Q: The target is a DUF2383 domain-containing protein from Oceanospirillales: MLLSETQAACNDLLELIEESIDLYQDHAAQLPASDRKAQLDRLMEERQQLLEELQQQARQSLGLRPRAADLDMEGLTHLLGQFRSLWQSPEGVALEVMRDQEKAVHDALTKLQQQDEGLPEHLQLSLRKLADHLTAIAPWWRP

The starting antibody Fv is: VH: QVQLVESGAEVKKPGSSVKVSCKASGGTFSDLVLSWVRQAPGRGLEWMGRFIPFLDKTNYAQNFPGRVTITADKSTSTVYMELRSLTSDDTAVYYCARLNREIPTWVWGQGTMVTVSS VL: AIRMTQSPSTLSASVGDRVTITCRASQTISSYLAWYQQKPGKAPKLLIYDAYRLHSGVPSRFSGSGSGTEFTLTISSLQPDDFATYYCQQSLWPAILTFGQGTRLEIK

A model of the two together, with the target as the first chain:
Amino acid sequence: MLLSETQAACNDLLELIEESIDLYQDHAAQLPASDRKAQLDRLMEERQQLLEELQQQARQSLGLRPRAADLDMEGLTHLLGQFRSLWQSPEGVALEVMRDQEKAVHDALTKLQQQDEGLPEHLQLSLRKLADHLTAIAPWWRP
Amino acid sequence: QVQLVESGAEVKKPGSSVKVSCKASGGTFSDLVLSWVRQAPGRGLEWMGRFIPFLDKTNYAQNFPGRVTITADKSTSTVYMELRSLTSDDTAVYYCARLNREIPTWVWGQGTMVTVSS
Amino acid sequence: AIRMTQSPSTLSASVGDRVTITCRASQTISSYLAWYQQKPGKAPKLLIYDAYRLHSGVPSRFSGSGSGTEFTLTISSLQPDDFATYYCQQSLWPAILTFGQGTRLEIK
């Protein structure tokens, strides 16, 4: 059975959230100890909890199975990091990579929010928590 | 509190473009979530698009395909909205607004009247 | 996208009257609904958020109710300052501004 546009948009969002968490774990070592690092660590732990909640709600409410990220994130991230290191510090490269991923997460959430098909209430509540989280974490990615 | 101040009223001919500015002051520009909303005389409020400075990311409303461009100048804390191919239906007050982080509401600029007439 | 529909489009009433304005969402939005008041030449001002919570400084004659897809704004005893246009806004997705078409409240 083909997925609806709403189901596909939800799957895309979940994959991008998972990729953002994996990407942060790969780059966290490039961030020096600081208030920024402490806040990002805390907020990305919150994101992991939100991802698990969203995956559960998507399964229960839409019948979706979460998909593992299917990109070679370590290889892709390493290649992009080497290219960018010609222009920036390791910390700067890590933050820019995360900002690019955040743009993708924001786009996927917006696409889901713009669907005409209404979402089940429990999924709406979990997605609202995600939206609030994305607003709260955004200042901590700035250079 | 961040204050939003918009550019002055403009009169434009059909087929031309308009670029409205919105200067943010009293806070950190990169921490904002900004939107443009318009209101034709006697009509309701119509969302045009959103700009997120810290991501340099714009999302546009579906009802303005290809006609709106939102840009920013970080050094002056100013966001711009350009609307192209103007018609008389584009005569409206154009508002910029910022998202309030504590409650799901918006704080508005004073509005810019754009009049499109021959 | 979520669409918001208000009724009535225009309402005539006298000082002291009780008035009710209705808003319908095209999808369930739980209780994530805001009400704004706008006077001519001014930007909208927040009255109520989360369907029923009065914003700071708003007189208690204003109240809101509803959930799901149907919502109401009530003014219990109309004052001269209350003649304005009223808008509902979905706030399930607050970064996407979606408003009802508005209700103009006029002096009878």
């Amino acid at each position: 059975m083909l997925l609806s546009e709403t189901q596909a948009a939800c799957n895309d969002l979940l994959e991008l959230i998972e990729e953002s968490i994996d990407l942060y774990q790969d780059h966290a070592a490039q961030l020096p100890a600081s208030d920024r690092k402490a806040q990002l660590d805390r907020l990305m732990e919150e994101r992991q909890q939100l991802l698990e909640e969203l995956q559960q709600q998507a399964r229960q409410s839409l019948g979706l199975r979460p998909r593992a990220a299917d990109l070679d994130m370590e290889g892709l991230t390493h290649l992009l990091g080497q290219f960018r290191s010609l222009w920036q510090s390791p910390e700067g490269v890590a933050l820019e990579v995360m900002r690019d991923q955040e743009k993708a997460v924001h786009d996927a959430l917006t696409k889901l929010q713009q669907q005409d098909e209404g979402l089940p209430e429990h999924l709406q509540l979990s997605l609202r928590k995600l939206a609030d989280h994305l607003t709260a974490i955004a200042p901590w990615w700035r250079p | 509190q961040v204050q939003l101040v918009e550019s002055g009223a403009e009169v434009k001919k059909p087929g031309s473009s308009v670029k409205v500015s919105c200067k943010a002051s009293g806070g950190t520009f990169s921490d904002l979530v900004l939107s443009w909303v318009r209101q034709a005389p006697g009509r309701g409020l119509e969302w045009m698009g959103r700009f997120i400075p810290f991501l340099d990311k714009t999302n546009y409303a579906q009802n303005f395909p290809g006609r709106v461009t939102i840009t920013a100048d970080k050094s002056t804390s100013t966001v711009y909205m350009e609307l192209r191919s103007l018609t008389s239906d584009d005569t409206a007050v154009y508002y910029c607004a910022r998202l309030n982080r504590e409650i799901p509401t918006w704080v508005w600029g004073q509005g810019t009247m754009v009049t499109v007439s021959s | 996208a979520i669409r918001m529909t208000q009724s009535p489009s225009t309402l005539s009433a006298s000082v002291g009257d009780r008035v009710t304005i209705t808003c319908r969402a095209s999808q369930t939005i739980s209780s994530y609904l805001a009400w704004y008041q706008q006077k001519p030449g001014k930007a909208p001002k927040l009255l109520i958020y989360d369907a029923y919570r009065l914003h700071s400084g708003v007189p208690s004659r204003f109240s809101g109710s509803g959930s799901g897809t149907e919502f109401t704004l009530t003014i219990s005893s109309l004052q001269p300052d209350d003649f304005a246009t009223y808008y509902c806004q979905q706030s399930l997705w607050p970064a996407i501004l979606t408003f009802g078409q508005g209700t103009r409240l006029e002096i009878k």

A: Every structure and binding outcome here comes from prediction rather than measurement.

Q: Numbering each chain sequentially, what happens with isoleucine in place of both VH Thr28 (CDR-H1) and VH Leu55 (CDR-H2), plus leucine in place of VH Pro104 (CDR-H3)?

A: This variant comes out behind the start, which remains the running best. VH Leu55 originally lies against target Arg99, Glu102, Lys103 and His106, while the other two residues only graze the target. The variant cannot be placed reliably, so contacts cannot identify the cause.

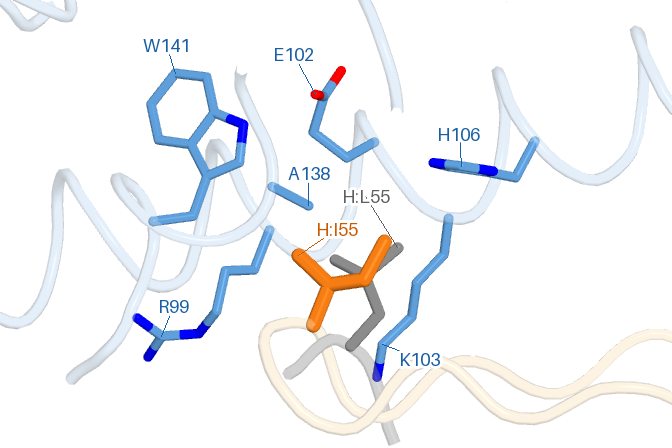
Isoleucine in place of VH Leu55 near target Glu102, Lys103 and His106, with the old side chain gray, the new orange and target residues blue. The close-ups each come from a single predicted structure, whose polar contacts are dashed; the text goes by what most predictions agree on, which may be fewer bonds.

Q: What about lysine in place of VH Arg50 (CDR-H2), leucine in place of VH Pro104 and proline in place of VL Ser91 (CDR-L3)?

A: By the model, it is far less likely to bind, so the start stays. VH Arg50 normally hydrogen-bonds to target Thr110, and the VL Ser91 backbone to target Arg128. No dependable complex emerges. Lysine's shorter reach or proline's rigid backbone might disturb those bonds.

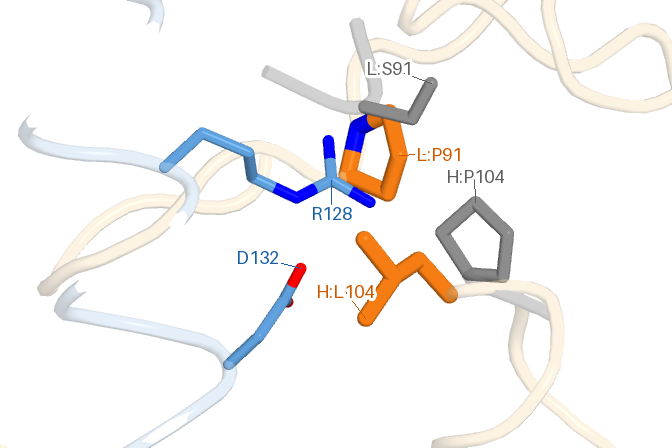
Leucine in place of VH Pro104 and proline in place of VL Ser91, overlaid on the earlier pose near target Arg128 and Asp132.

Q: And aspartate in place of VH Ser30 (CDR-H1), serine in place of VH Lys57 (CDR-H2) and valine in place of VL Ile96 (CDR-L3)?

A: That comes out ahead and becomes the running best. VH position 57 trades its salt bridge to target Asp107 for a hydrogen bond, and VH Arg50 takes over the bridge, perhaps because serine leaves room. VL Val96 meets target Gln114 instead of Gln113. There are losses too, including the hydrogen bond from VH position 30 to target Arg142 and the VL Arg3 salt bridge to target Asp116.

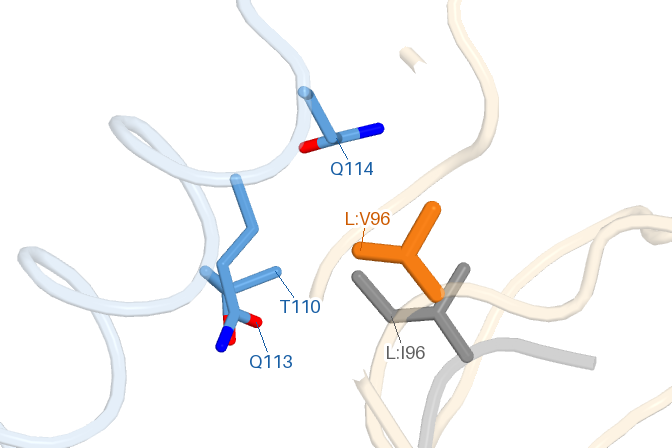
Valine in place of VL Ile96, beside target Thr110, Gln113 and Gln114.

Q: How does asparagine in place of VL Ser30 (CDR-L1) fare, with arginine in place of both VL Tyr32 (CDR-L1) and VL Trp93 (CDR-L3)?

A: The set is computed to be strongly unfavorable and is dropped. In the running best, VL Tyr32 rests against target Arg128, VL Trp93 covers target Gln113 and Gln124, and VL Ser30 skims target Leu125. The variant's position is uncertain, but exchanging aromatic rings for positive charges near a target arginine plausibly costs packing and adds repulsion.

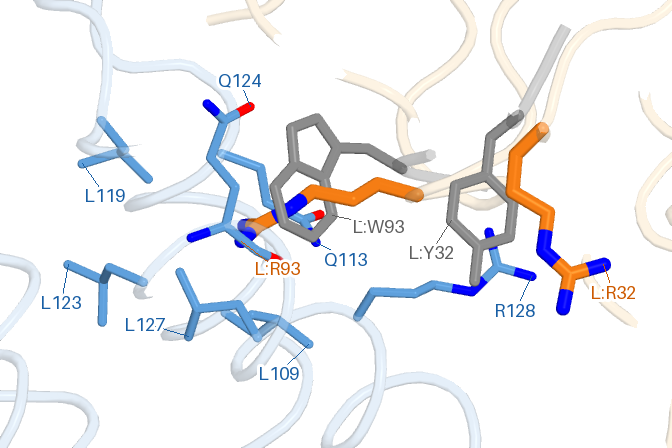
Arginine in place of VL Trp93 and VL Tyr32, overlaid on the earlier pose near target Gln113, Gln124 and Arg128.

Q: What of valine in place of VL Ser30, tryptophan in place of VL Tyr32 and asparagine in place of VL Val96?

A: It comes out far behind and is set aside, with no trustworthy arrangement to inspect. Tryptophan may be too bulky where tyrosine meets target Arg128, or polar asparagine may poorly replace valine against target Gln114.

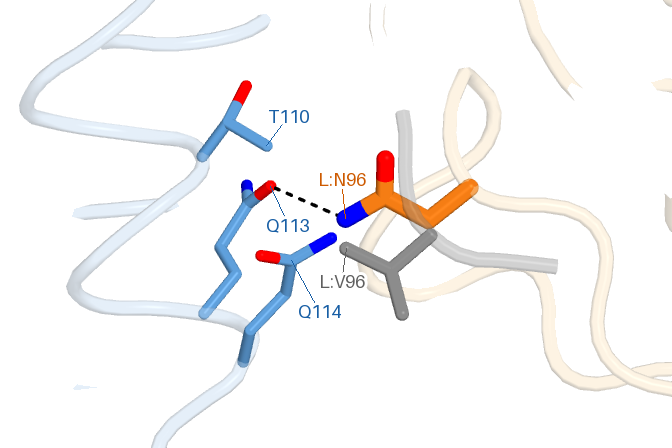
Asparagine in place of VL Val96, with target Thr110, Gln113 and Gln114.

Q: Suppose VH has isoleucine in place of Leu55 and, in CDR-H3, asparagine in place of Arg101 and lysine in place of Pro104?

A: This variant is more likely to bind, by the model, and all three substitutions carry forward. Where proline only brushes target Arg128, VH Lys104 forms a salt bridge with target Asp132. VH Asn101 settles against target Thr135, which arginine scarcely meets, and VH Ile55 keeps leucine's partners. The CDR-H3 contacts are a plausible reason, though no substitution is isolated.

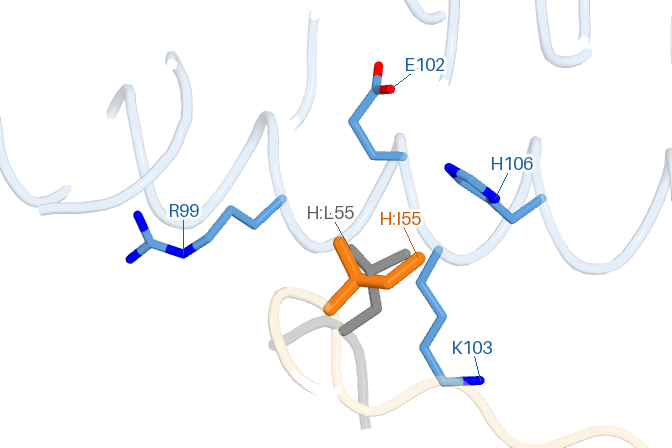
Isoleucine in place of VH Leu55, among target Arg99, Glu102, Lys103 and His106.

Q: What follows from serine in place of VH Asp31 (CDR-H1), arginine in place of VH Lys104 and tyrosine in place of VL Trp93?

A: The prediction puts it far behind, and the running best stands. The replaced VH residues form salt bridges with target Arg142 and Asp132 respectively, while VL Trp93 spans target Gln113, Leu119 and Gln124. New contacts cannot be assigned reliably, but losing the acid or shrinking the ring could matter.

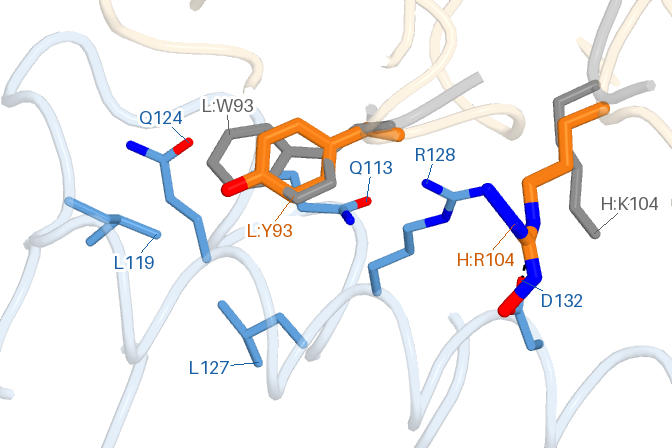
Tyrosine in place of VL Trp93 and arginine in place of VH Lys104, near target Gln113, Gln124, Arg128 and Asp132.

Q: And valine in place of VH Ile52 and leucine in place of VH Asp56, both in CDR-H2, with phenylalanine in place of VL Tyr32?

A: That is computed to be unfavorable and is not kept. VH Val52 loses a faint contact with target His106, VH position 56 stays marginal, and VL Phe32 still meets target Arg128. Elsewhere, new hydrogen bonds appear, but the VH Arg50 bridge to target Asp107 disappears and VH Ile55 leaves target Lys103, suggesting a poorer CDR-H2 fit.

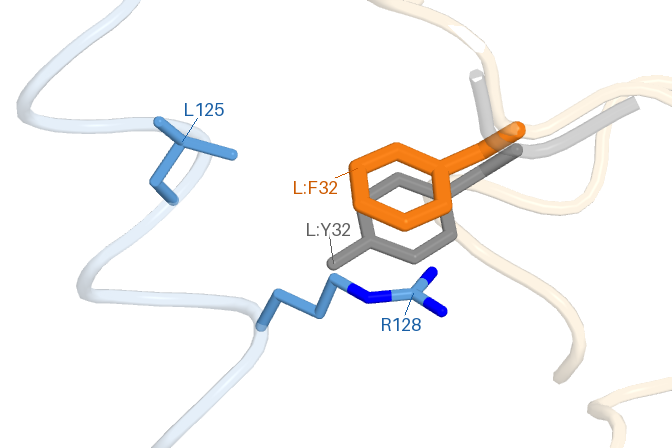
Phenylalanine in place of VL Tyr32, beside target Leu125 and Arg128.

Q: What if VH takes serine in place of Asp30, leucine in place of Ile55 and lysine in place of Ser57?

A: Binding is much less likely, by the model, so none is retained. VH Ile55 sits against target Glu102, Lys103 and His106, VH Ser57 hydrogen-bonds to target Asp107, and VH Asp30 grazes target Arg142. Restoring the starting residues yields no credible complex, so their suitability may depend on the surrounding sequence.

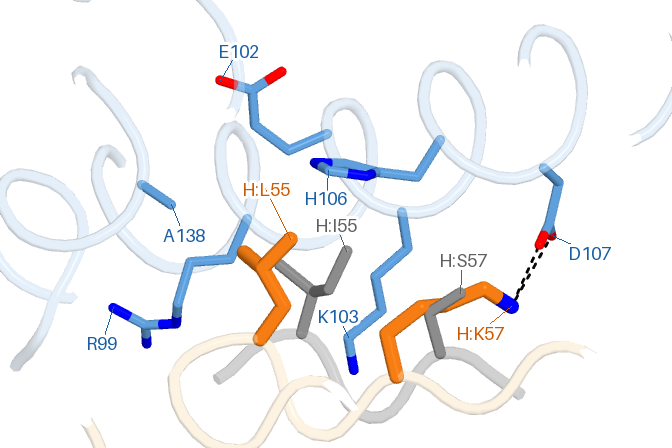
Leucine in place of VH Ile55 and lysine in place of VH Ser57, near target Lys103, His106 and Asp107.

Q: How about arginine in place of VH Lys104, phenylalanine in place of VL Leu92 (CDR-L3) and isoleucine in place of VL Val96?

A: It comes out about level in the prediction, leaving the running best unchanged. VH Arg104 gives up the bridge to target Asp132 and approaches the like-charged target Arg128. VL Phe92 adds target Leu125 to leucine's contacts, and VL Ile96 gains target Thr110 while leaving Gln114. Added packing may offset the poorer charge pairing.

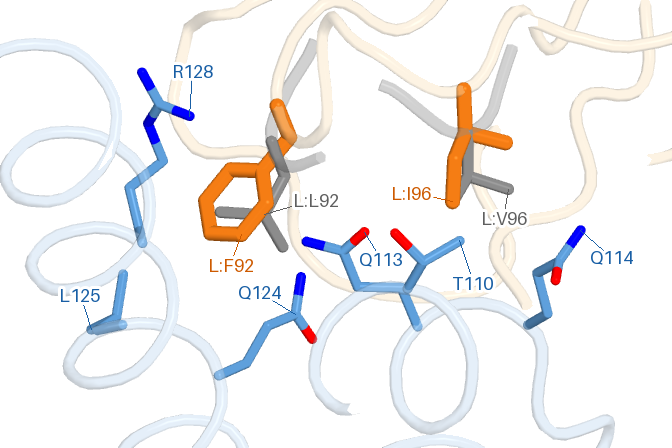
Phenylalanine in place of VL Leu92 and isoleucine in place of VL Val96, with target Thr110, Gln113, Leu125 and Arg128.

Q: And leucine in place of VH Ile55, proline in place of VH Lys104 and phenylalanine in place of VL Tyr32?

A: The combination is computed to be very unfavorable and is discarded. Leucine and phenylalanine keep the same partners, while proline loses the target Asp132 bridge and makes no lasting contact. That may contribute, but the previous variant loses the bridge and stays level, so the contacts explain this only partly.

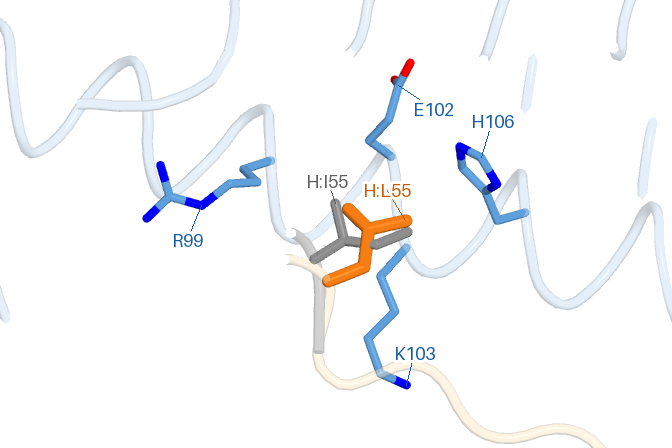
Leucine in place of VH Ile55, beside target Arg99, Glu102, Lys103 and His106.

Q: What happens with alanine in place of VH Thr58 (CDR-H2), aspartate in place of VH Asn100 (CDR-H3) and arginine in place of VL Gln27 (CDR-L1)?

A: This is computed to be favorable and becomes the running best. VL Gln27 hydrogen-bonds to the target Leu119 backbone, whereas arginine bonds to the backbone of target Gln115 and Asp116 and lies against Gly118. Its long side chain, rich in hydrogen-bond donors, probably suits that loop. Neither VH position makes steady target contact before or after, though indirect effects remain possible.

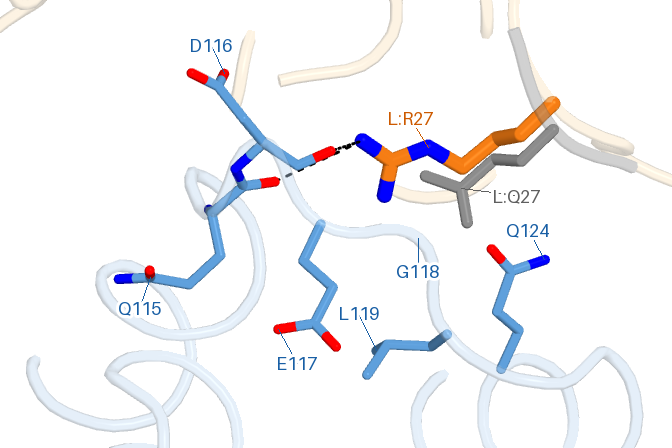
Arginine in place of VL Gln27, near target Gln115, Asp116, Gly118 and Leu119.

Q: What about tyrosine in place of VH Asp30, glycine in place of VH Arg50 and glutamate in place of VH Phe54 (CDR-H2)?

A: It falls far behind in the prediction and is not adopted. Glycine removes arginine's bonds to target Asp107 and Thr110. Glutamate gains a salt bridge with target Arg142 but loses the ring's contact with target Trp141, while tyrosine still touches Arg142 without the backbone hydrogen bond. The new bridge apparently cannot repay these losses.

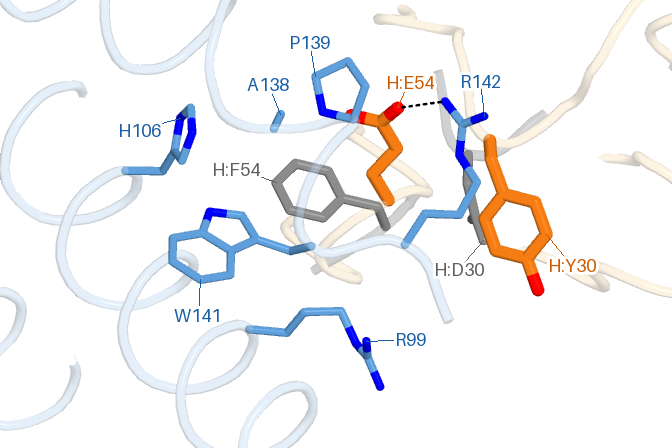
Glutamate in place of VH Phe54 and tyrosine in place of VH Asp30, with target Ala138, Trp141 and Arg142.

Q: And leucine in place of VH Phe54, valine in place of VH Ile55 and glutamate in place of VL Leu92?

A: By the model, it is far less likely to bind, and the running best holds. Its placement is unresolved. Smaller VH side chains may underfill the surfaces around target Trp141 and His106, and glutamate may poorly replace leucine against target Gln124.

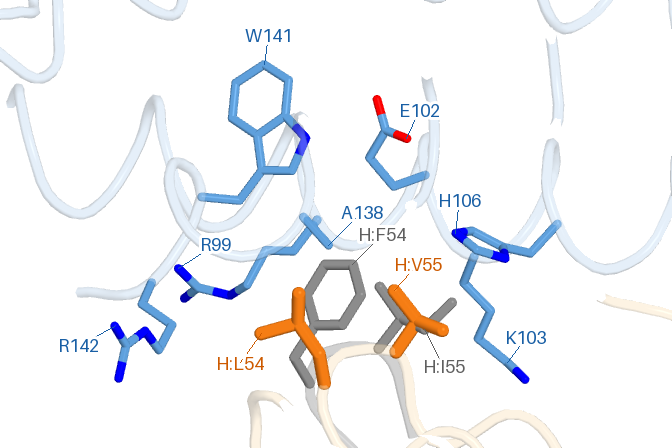
Valine in place of VH Ile55 and leucine in place of VH Phe54, near target His106, Ala138 and Trp141.

Q: Which design is best overall?

A: The one carrying VH Asp30, Ile55, Ser57, Ala58, Asp100, Asn101 and Lys104 with VL Arg27 and Val96. It comes out far ahead of the start, with a confidently predicted interface: VH: QVQLVESGAEVKKPGSSVKVSCKASGGTFDDLVLSWVRQAPGRGLEWMGRFIPFIDSANYAQNFPGRVTITADKSTSTVYMELRSLTSDDTAVYYCARLDNEIKTWVWGQGTMVTVSS VL: AIRMTQSPSTLSASVGDRVTITCRASRTISSYLAWYQQKPGKAPKLLIYDAYRLHSGVPSRFSGSGSGTEFTLTISSLQPDDFATYYCQQSLWPAVLTFGQGTRLEIK

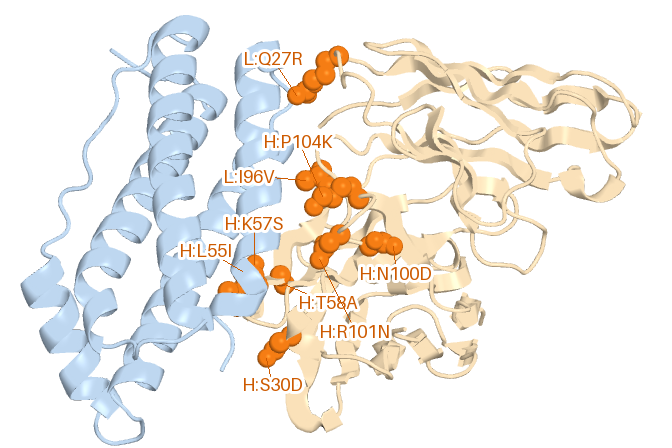
The final complex, with the target pale blue, the binder pale orange and side chains differing from the start as orange spheres.

Q: What does this target want from a binder?

A: The predictions favor complementary charges along its helices: VH Asp31 for target Arg142, VH Arg50 for target Asp107 with small, polar VH Ser57 alongside, and VH Lys104 for target Asp132. They also favor nonpolar bulk, with VH Phe54 against target Trp141 and VH Ile55 against target His106. In VL, they favor aromatic Tyr32 and Trp93 and hydrophobic positions 92 and 96, facing target Gln113, Gln114, Gln124 and Arg128, plus a long donor at VL position 27 for the target's loop backbone.

Because substitutions come in groups, each preference is an inference. With that caution, the predictions argue against replacing those aromatic rings, putting charges at the hydrophobic positions, or removing VH Asp31 or VH Arg50.